RsfS is a bacterial ribosomal silencing factor that keeps the ribosomal subunits from joining. The target here came from Bacteroidota, and the sequence used may cover only one domain. Its site spanned strands, helices and loops, with aromatic and aliphatic side chains interspersed among charged ones.

Target sequence: MITHDLRVMADAMLDKKAQNVIDIDLRPLGTAITDHFMICNADSTTNVNAIADNVIKMMREEGRKPIRTQGMENNFWIILDYGDIVAHIFLTEYREFYRLEDLWADAPHKEYKPRRVPKTKKTVTDAE

The binder was a 123-residue nanobody (VHH), numbered here sequentially along the chain.

Starting sequence: EVQLVESGGGLVQAGGSLRLSCAASGFTYPNPYSGWYRQAPGKQRVVVASIWGFGFTAYSNSVKGRFTISRDNAKNTVYLQMNSLKPEDTAVYYCAKGSEYLVGGRMRVKLYWGQGTQVTVSS

In silico complex, binder last:
Amino acid sequence: MITHDLRVMADAMLDKKAQNVIDIDLRPLGTAITDHFMICNADSTTNVNAIADNVIKMMREEGRKPIRTQGMENNFWIILDYGDIVAHIFLTEYREFYRLEDLWADAPHKEYKPRRVPKTKKTVTDAE
Amino acid sequence: EVQLVESGGGLVQAGGSLRLSCAASGFTYPNPYSGWYRQAPGKQRVVVASIWGFGFTAYSNSVKGRFTISRDNAKNTVYLQMNSLKPEDTAVYYCAKGSEYLVGGRMRVKLYWGQGTQVTVSS
Repeated sequence: MITHDLRVMADAMLDKKAQNVIDIDLRPLGTAITDHFMICNADSTTNVNAIADNVIKMMREEGRKPIRTQGMENNFWIILDYGDIVAHIFLTEYREFYRLEDLWADAPHKEYKPRRVPKTKKTVTDAE
Repeated sequence: EVQLVESGGGLVQAGGSLRLSCAASGFTYPNPYSGWYRQAPGKQRVVVASIWGFGFTAYSNSVKGRFTISRDNAKNTVYLQMNSLKPEDTAVYYCAKGSEYLVGGRMRVKLYWGQGTQVTVSS
């Protein structure tokens, strides 16, 4: 299920201290080539790489592998393409420079935060 | 003034090739997203190909292996090489590019669209 995979990805990002983890639901716009962008950032290239590795690991445990990846040679902006979900893991300076998410400001956004919220309350807005 | 101008459309026989160009002017900062979209008669506009990041490309299943998106950042131009064209590729093709603009003194980002170029593939 797409909702489950988004949570696995977000948890993988948060486990490695990713900042500003958001999901952009592109489906209502009809103009994008994927269903969801999951976007986060970190303040060092080492942490960007660690986040990407953990996303790949945790998604693999769910039976999913990326179709394509980009950016792991320098860790400034890593893209993990799963087809229906595309993860964007930025070094903070690069996220701020490109403002990628602003292009889809009209799409529904969901923010993921470190745990302190009961799962049932956090999942109420994810009902489909 | 921000402007996108498509060119390269026209009438072509099935199996032929066309190269579309989208020249951008008036853009003040690099934006990581450019795309080609098409709208067939009576249908919604759909994405065909996109290029973003440091050259990451993506294609709809209907054009994979036949179409190639590329860009020349020095010229602010995005291209779509269309090979092995089929009658079902007949559509108006639009380019889109992200750019910033000012509203009430605040910087915002949105997609800009060209006016389109007609591609007609005859059998």

All structures and binding effects below were computed, not measured in the laboratory.

In the starting model, the binder's CDR2 loop lay against target strand residues including Phe37, Arg68, Trp77 and Ile79. CDR1 met the target's Phe97, Tyr98 and Trp104, among others, and CDR3 its Arg99, Asp102 and Leu103. The framework touched the target loop carrying Thr31 and Ile33. Each variant was made from, and compared with, the working design, meaning the best binder up to that point.

## Variant 1: Phe56→Thr

When Phe56→Thr was modeled in CDR2, the complex was destabilized. The phenylalanine had rested against target Arg68, Gln70, Ile79 and Asp81, whereas the threonine variant could not be placed reliably. A short, branched side chain probably could not cover the same stretch of strand surface.

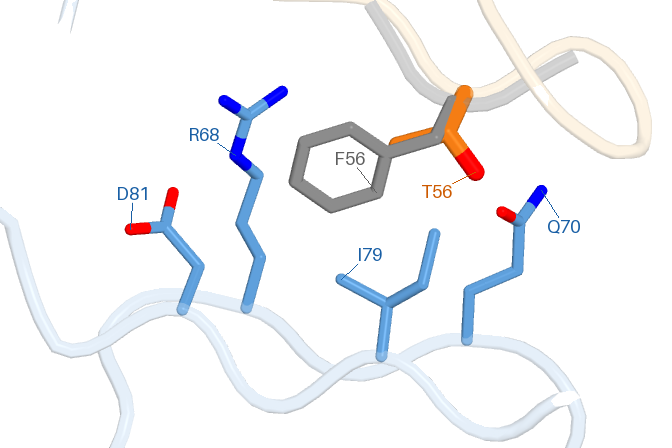
Phe56→Thr laid onto the earlier pose, with the old side chain gray, the new one orange, and target Arg68, Gln70, Ile79 and Asp81 blue. Each close-up shows one of several predicted models, with close polar atoms joined by dashes; the text follows the consensus of the predictions, so the two can differ.

## Variant 2: Pro32→Trp

Swapping in Pro32→Trp in CDR1 left predicted binding about as good as before. Proline had contacted target Trp77 and Tyr98, while tryptophan met target Gln70 in a different binding pose. The bulkier residue seemed to trade one arrangement for a comparable one, and proline stayed.

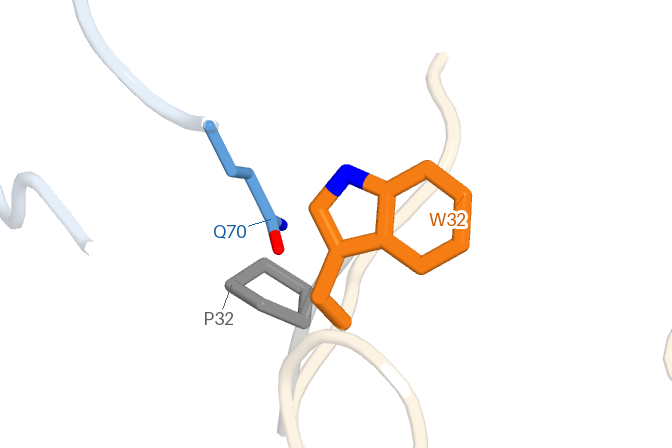
Pro32→Trp beside target Gln70, with the old binder laid onto the new pose.

## Variant 3: Ser50→Met and Trp52→Lys

With Ser50→Met and Trp52→Lys made together in CDR2, recognition of the target was predicted to deteriorate. The serine had only grazed target Ile33, but the tryptophan had packed against target Phe37, Ile79, Val86 and His88. No dependable pose emerged afterward. Putting a charge on that largely nonpolar patch was a plausible cause, although neither substitution was tested alone.

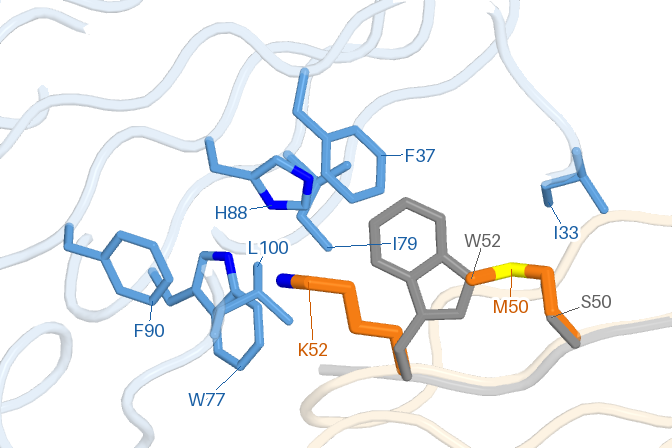
Ser50→Met and Trp52→Lys laid onto the earlier pose, near target Ile33, Phe37, Ile79 and His88.

## Variant 4: Phe54→Thr

Introduced into CDR2, Phe54→Thr was a setback for predicted binding. Phenylalanine had lain against the target's aromatic Trp77 and Tyr94, and with threonine the binder's placement became uncertain. In this sequence, the smaller residue apparently did not make up for the lost ring.

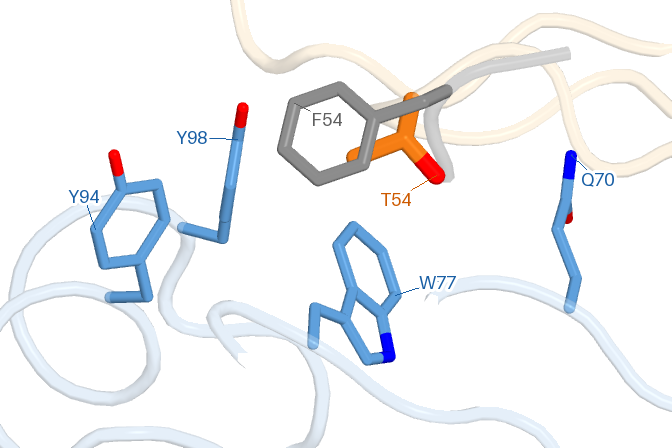
Phe54→Thr with target Gln70, Trp77, Tyr94 and Tyr98.

## Variant 5: Phe54→Gln

In the calculations, Phe54→Gln appeared to compromise binding. The ring that met target Trp77 and Tyr94 was again removed, and again no convincing pose resulted. Glutamine reaches farther than threonine, but its flexible, polar side chain was probably a poor replacement for aromatic packing.

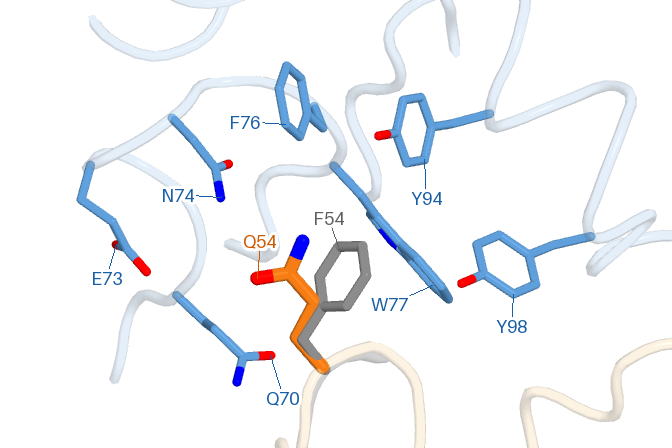
Phe54→Gln laid onto the earlier pose, near target Gln70, Trp77, Tyr94 and Tyr98.

## Variant 6: Val109→Ser

Val109→Ser in CDR3 was favorable for predicted binding. Valine had packed against target Arg99, Asp102 and Leu103, while serine hydrogen-bonded to that aspartate through its own backbone. Binder Val47 also gained contact with target Ala32. A smaller side chain may have let the loop settle closer to the helix, and serine entered the working design.

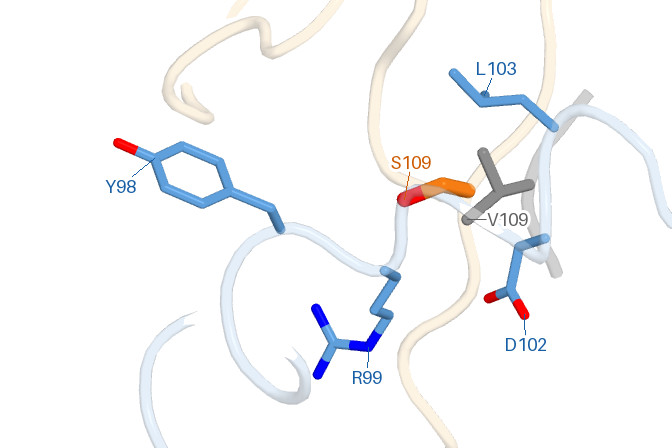
Val109→Ser with target Tyr98, Arg99, Asp102 and Leu103.

## Variant 7: Ala58→Gln

Modeling Ala58→Gln in CDR2 stabilized the complex. Both residues touched target Ile33, so no new partner explained the gain, though the longer glutamine may have covered the isoleucine more fully. The substitution was carried forward.

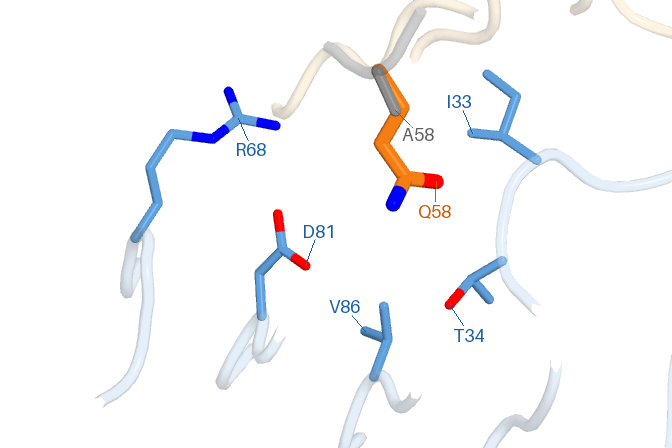
Ala58→Gln with target Ile33, Thr34, Arg68, Asp81 and Val86.

## Variant 8: Trp52→Phe and Phe54→Thr

Swapping in Trp52→Phe and Phe54→Thr gave a far stronger predicted binder. In the working design, binder Trp52 had come to lie against target Phe37, Leu100 and Trp104, while binder Phe54 only brushed target Gln70, Tyr94 and Tyr98. The new Phe52 sat among target Phe37, Trp77, His88 and Leu100, and the new Thr54 hydrogen-bonded to target Gln70 and touched target Trp77 and Ile79. Framework residues Tyr37 and Val47 lost their contacts with target Thr31.

Because Phe54→Thr alone had been unfavorable earlier, its effect probably depended on its surroundings. Shrinking both side chains may have let CDR2 fit the strands better, but neither substitution could be credited separately. Both were kept.

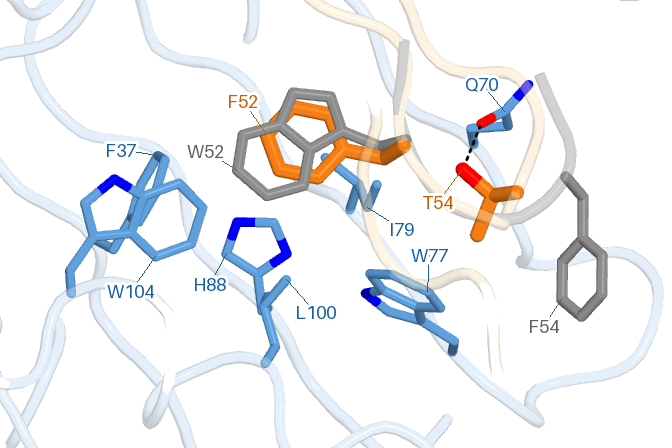
Trp52→Phe and Phe54→Thr with target Phe37, Gln70, Trp77, Ile79, His88 and Leu100.

## Variant 9: Thr54→Arg

Once Thr54→Arg was made, predicted recognition deteriorated sharply. Threonine had offered a hydrogen bond to target Gln70 and compact packing against target Trp77 and Ile79. The arginine variant had no trustworthy pose, suggesting that a long, charged side chain did not fit there.

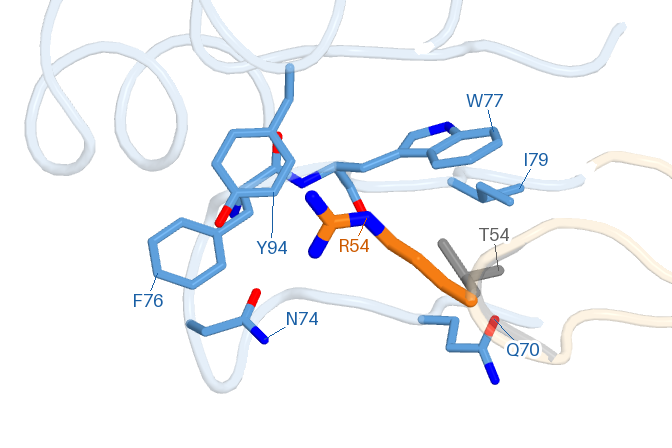
Thr54→Arg laid onto the earlier pose, near target Gln70, Trp77 and Ile79.

## Variant 10: Phe56→Gln

Phe56→Gln was a major setback for modeled binding. The phenylalanine had covered target Arg68, Gln70, Ile79 and Asp81, with its backbone now hydrogen-bonded to that Gln70. After the substitution, the binder could not be positioned with confidence. As with threonine here, losing the broad, flat ring was the likely cause.

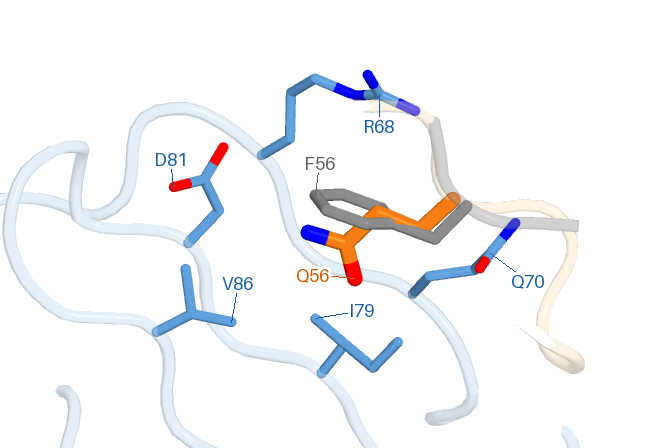
Phe56→Gln laid onto the earlier pose, near target Arg68, Gln70, Ile79 and Asp81.

## Variant 11: Arg108→Asn

According to the prediction, Arg108→Asn in CDR3 appeared to weaken binding. Arginine had formed a salt bridge with target Asp102, whereas the shorter, neutral asparagine scarcely reached target Arg99 or Asp102. Binder Met107 also lost contact with target Arg99. The missing charge pair probably accounted for the decline.

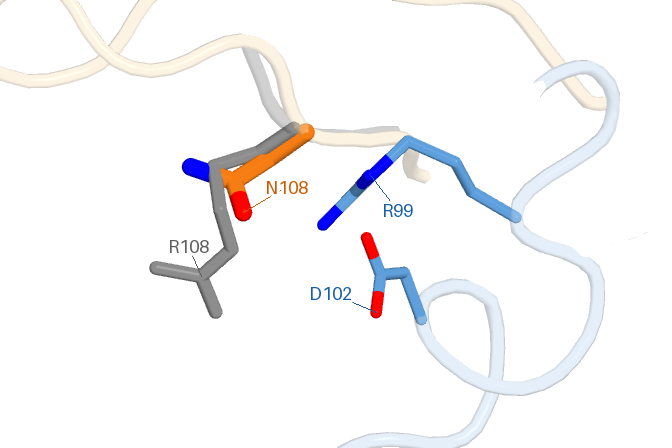
Arg108→Asn with target Arg99 and Asp102.

## Variant 12: Ser109→Asp

Ser109→Asp was strongly unfavorable for computed binding. The backbone hydrogen bond to target Asp102 gave way to glancing contact with target Asp102 and Leu103, and binder Glu100 lost its salt bridge to target Arg99. Repulsion between the neighboring aspartates may have pushed CDR3 away.

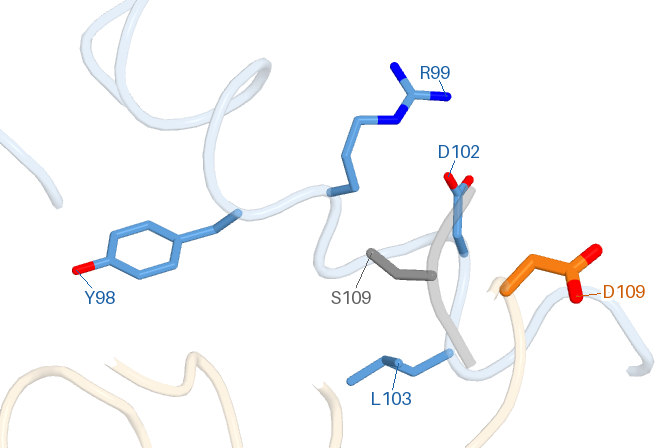
Ser109→Asp with target Tyr98, Arg99, Asp102 and Leu103.

## Variant 13: Thr57→Pro

When Thr57→Pro was modeled in CDR2, the complex was greatly destabilized. The position kept its backbone hydrogen bond to target Arg68, and binder Pro32 gained contact with target Trp77. However, binder Thr54 came away from target Trp77 and Ile79, and binder Phe56 lost its backbone bond to target Gln70. Proline's constrained backbone probably displaced these neighbors.

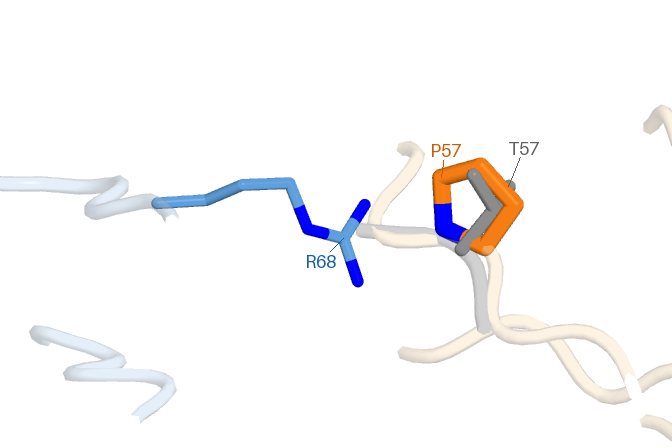
Thr57→Pro with target Arg68.

## Variant 14: Tyr29→Val

Swapping in Tyr29→Val in CDR1 left predicted affinity roughly unchanged. Tyrosine had leaned on target Phe97, while valine made no consistent contact, and binder Pro32 picked up target Leu103. The tyrosine contact seemed either dispensable or compensated for, and the substitution was not kept.

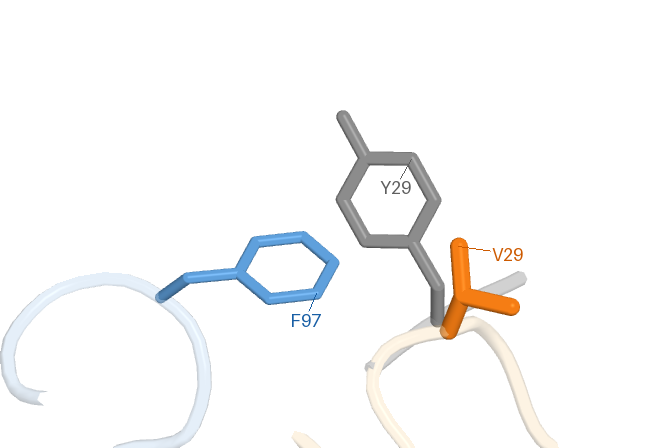
Tyr29→Val with target Phe97.

## Variant 15: Glu100→Pro

With Glu100→Pro in CDR3, recognition was predicted to improve. A salt bridge to target Arg99 was exchanged for packing against target Phe97 and Tyr98. Binder Met107 shifted from target Arg99 to Phe97, while binder Pro32 and Phe52 gained target Trp77 and Trp104, respectively. Proline's nonpolar ring often sits well on aromatic faces, which may have outweighed the lost charge pair. It joined the working design.

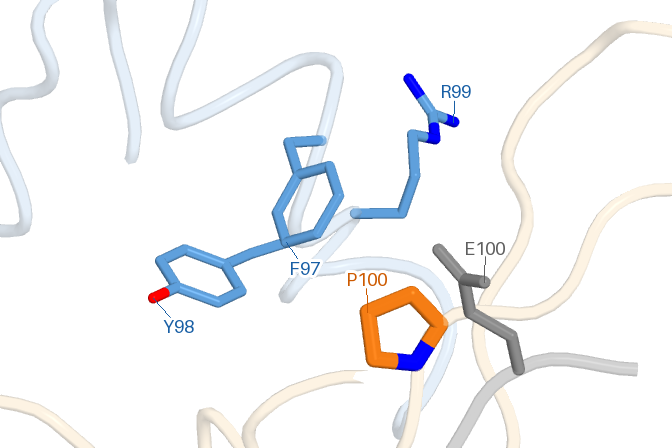
Glu100→Pro with target Phe97, Tyr98 and Arg99.

## Variant 16: Arg108→Asp

Introducing Arg108→Asp set predicted binding back. Arginine had paired with target Asp102 despite lying near the target's positive Arg99. Aspartate instead put a negative charge beside that Asp102, and binder Phe52 lost contact with target Trp104. Together with the asparagine result, this suggested that the salt bridge was worth keeping.

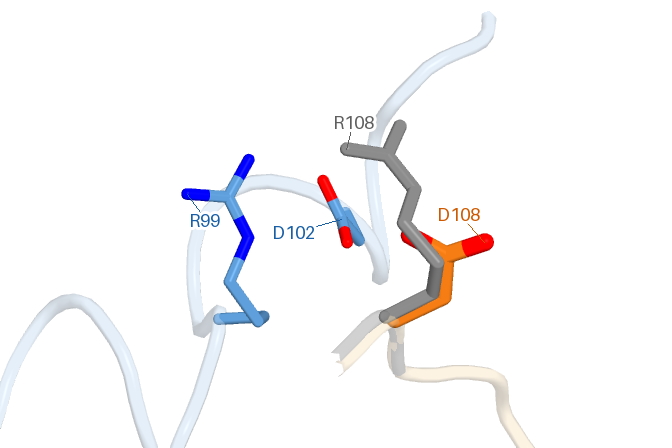
Arg108→Asp with target Arg99 and Asp102.

## Variant 17: Leu111→Trp

In the model, Leu111→Trp in CDR3 appeared to be neutral. Tryptophan retained leucine's contact with target Leu103, hydrogen-bonded to its backbone and reached target Trp104. Meanwhile, binder Phe52 traded target Trp104 for Ile79, and binder Pro100 lost target Phe97. Gains and losses seemed to cancel, and leucine remained.

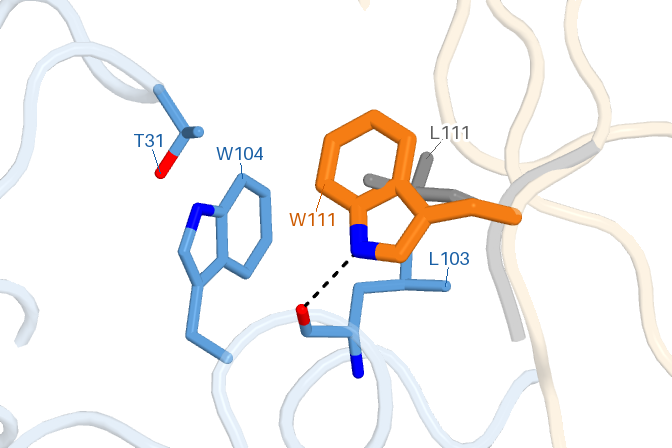
Leu111→Trp with target Thr31, Leu103 and Trp104.

## Variant 18: Pro30→Met and Phe56→Ser

Pro30→Met in CDR1 and Phe56→Ser in CDR2 were together highly unfavorable for predicted binding. The proline had touched target Phe97, and the phenylalanine had spanned target Arg68, Gln70, Ile79 and Asp81. The variant found no reliable pose. Earlier substitutions at binder position 56 pointed to the lost ring, though methionine could also have contributed.

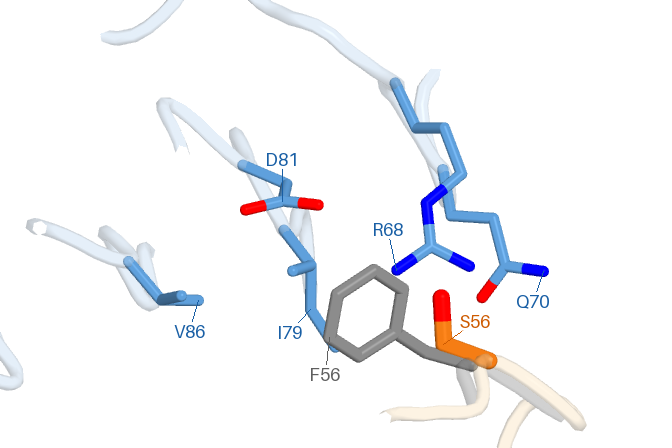
Phe56→Ser laid onto the earlier pose, near target Arg68, Gln70, Ile79 and Asp81.

## The final design and what the predictions favored

The best design was variant 15, which combined Trp52→Phe, Phe54→Thr, Ala58→Gln, Glu100→Pro and Val109→Ser. It was predicted to bind far better than the start, with a confidently modeled interface.

Final sequence: EVQLVESGGGLVQAGGSLRLSCAASGFTYPNPYSGWYRQAPGKQRVVVASIFGTGFTQYSNSVKGRFTISRDNAKNTVYLQMNSLKPEDTAVYYCAKGSPYLVGGRMRSKLYWGQGTQVTVSS

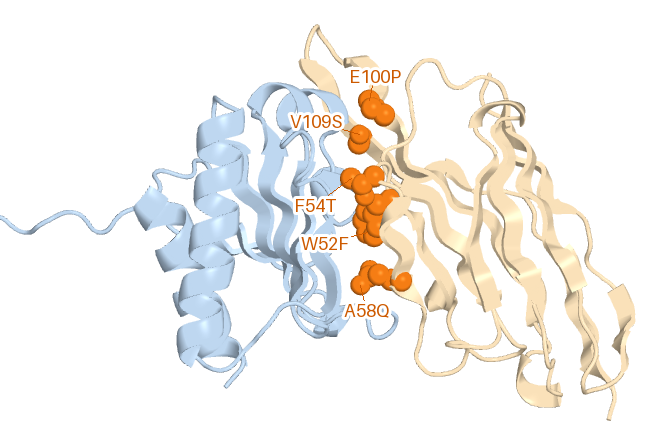
The final complex, with the target pale blue, the binder pale orange and side chains that differ from the start as orange spheres.

Against the target's strands, the predictions favored phenylalanines at binder positions 52 and 56. A compact, hydrogen-bonding threonine suited position 54 when it came with Phe52, and glutamine did better than alanine at 58. In CDR3, they favored proline at 100 against the target's aromatic residues, a positive arginine at 108 and a small, neutral serine at 109, the last two engaging target Asp102. Binder positions 29, 32 and 111 each tolerated the substitution tried, without benefit.

The predictions argued against replacing the ring at binder position 56 with a polar side chain, and against arginine at 54, proline at 57, the combination of Met50 and Lys52, and negative charge at 108 or 109 beside target Asp102.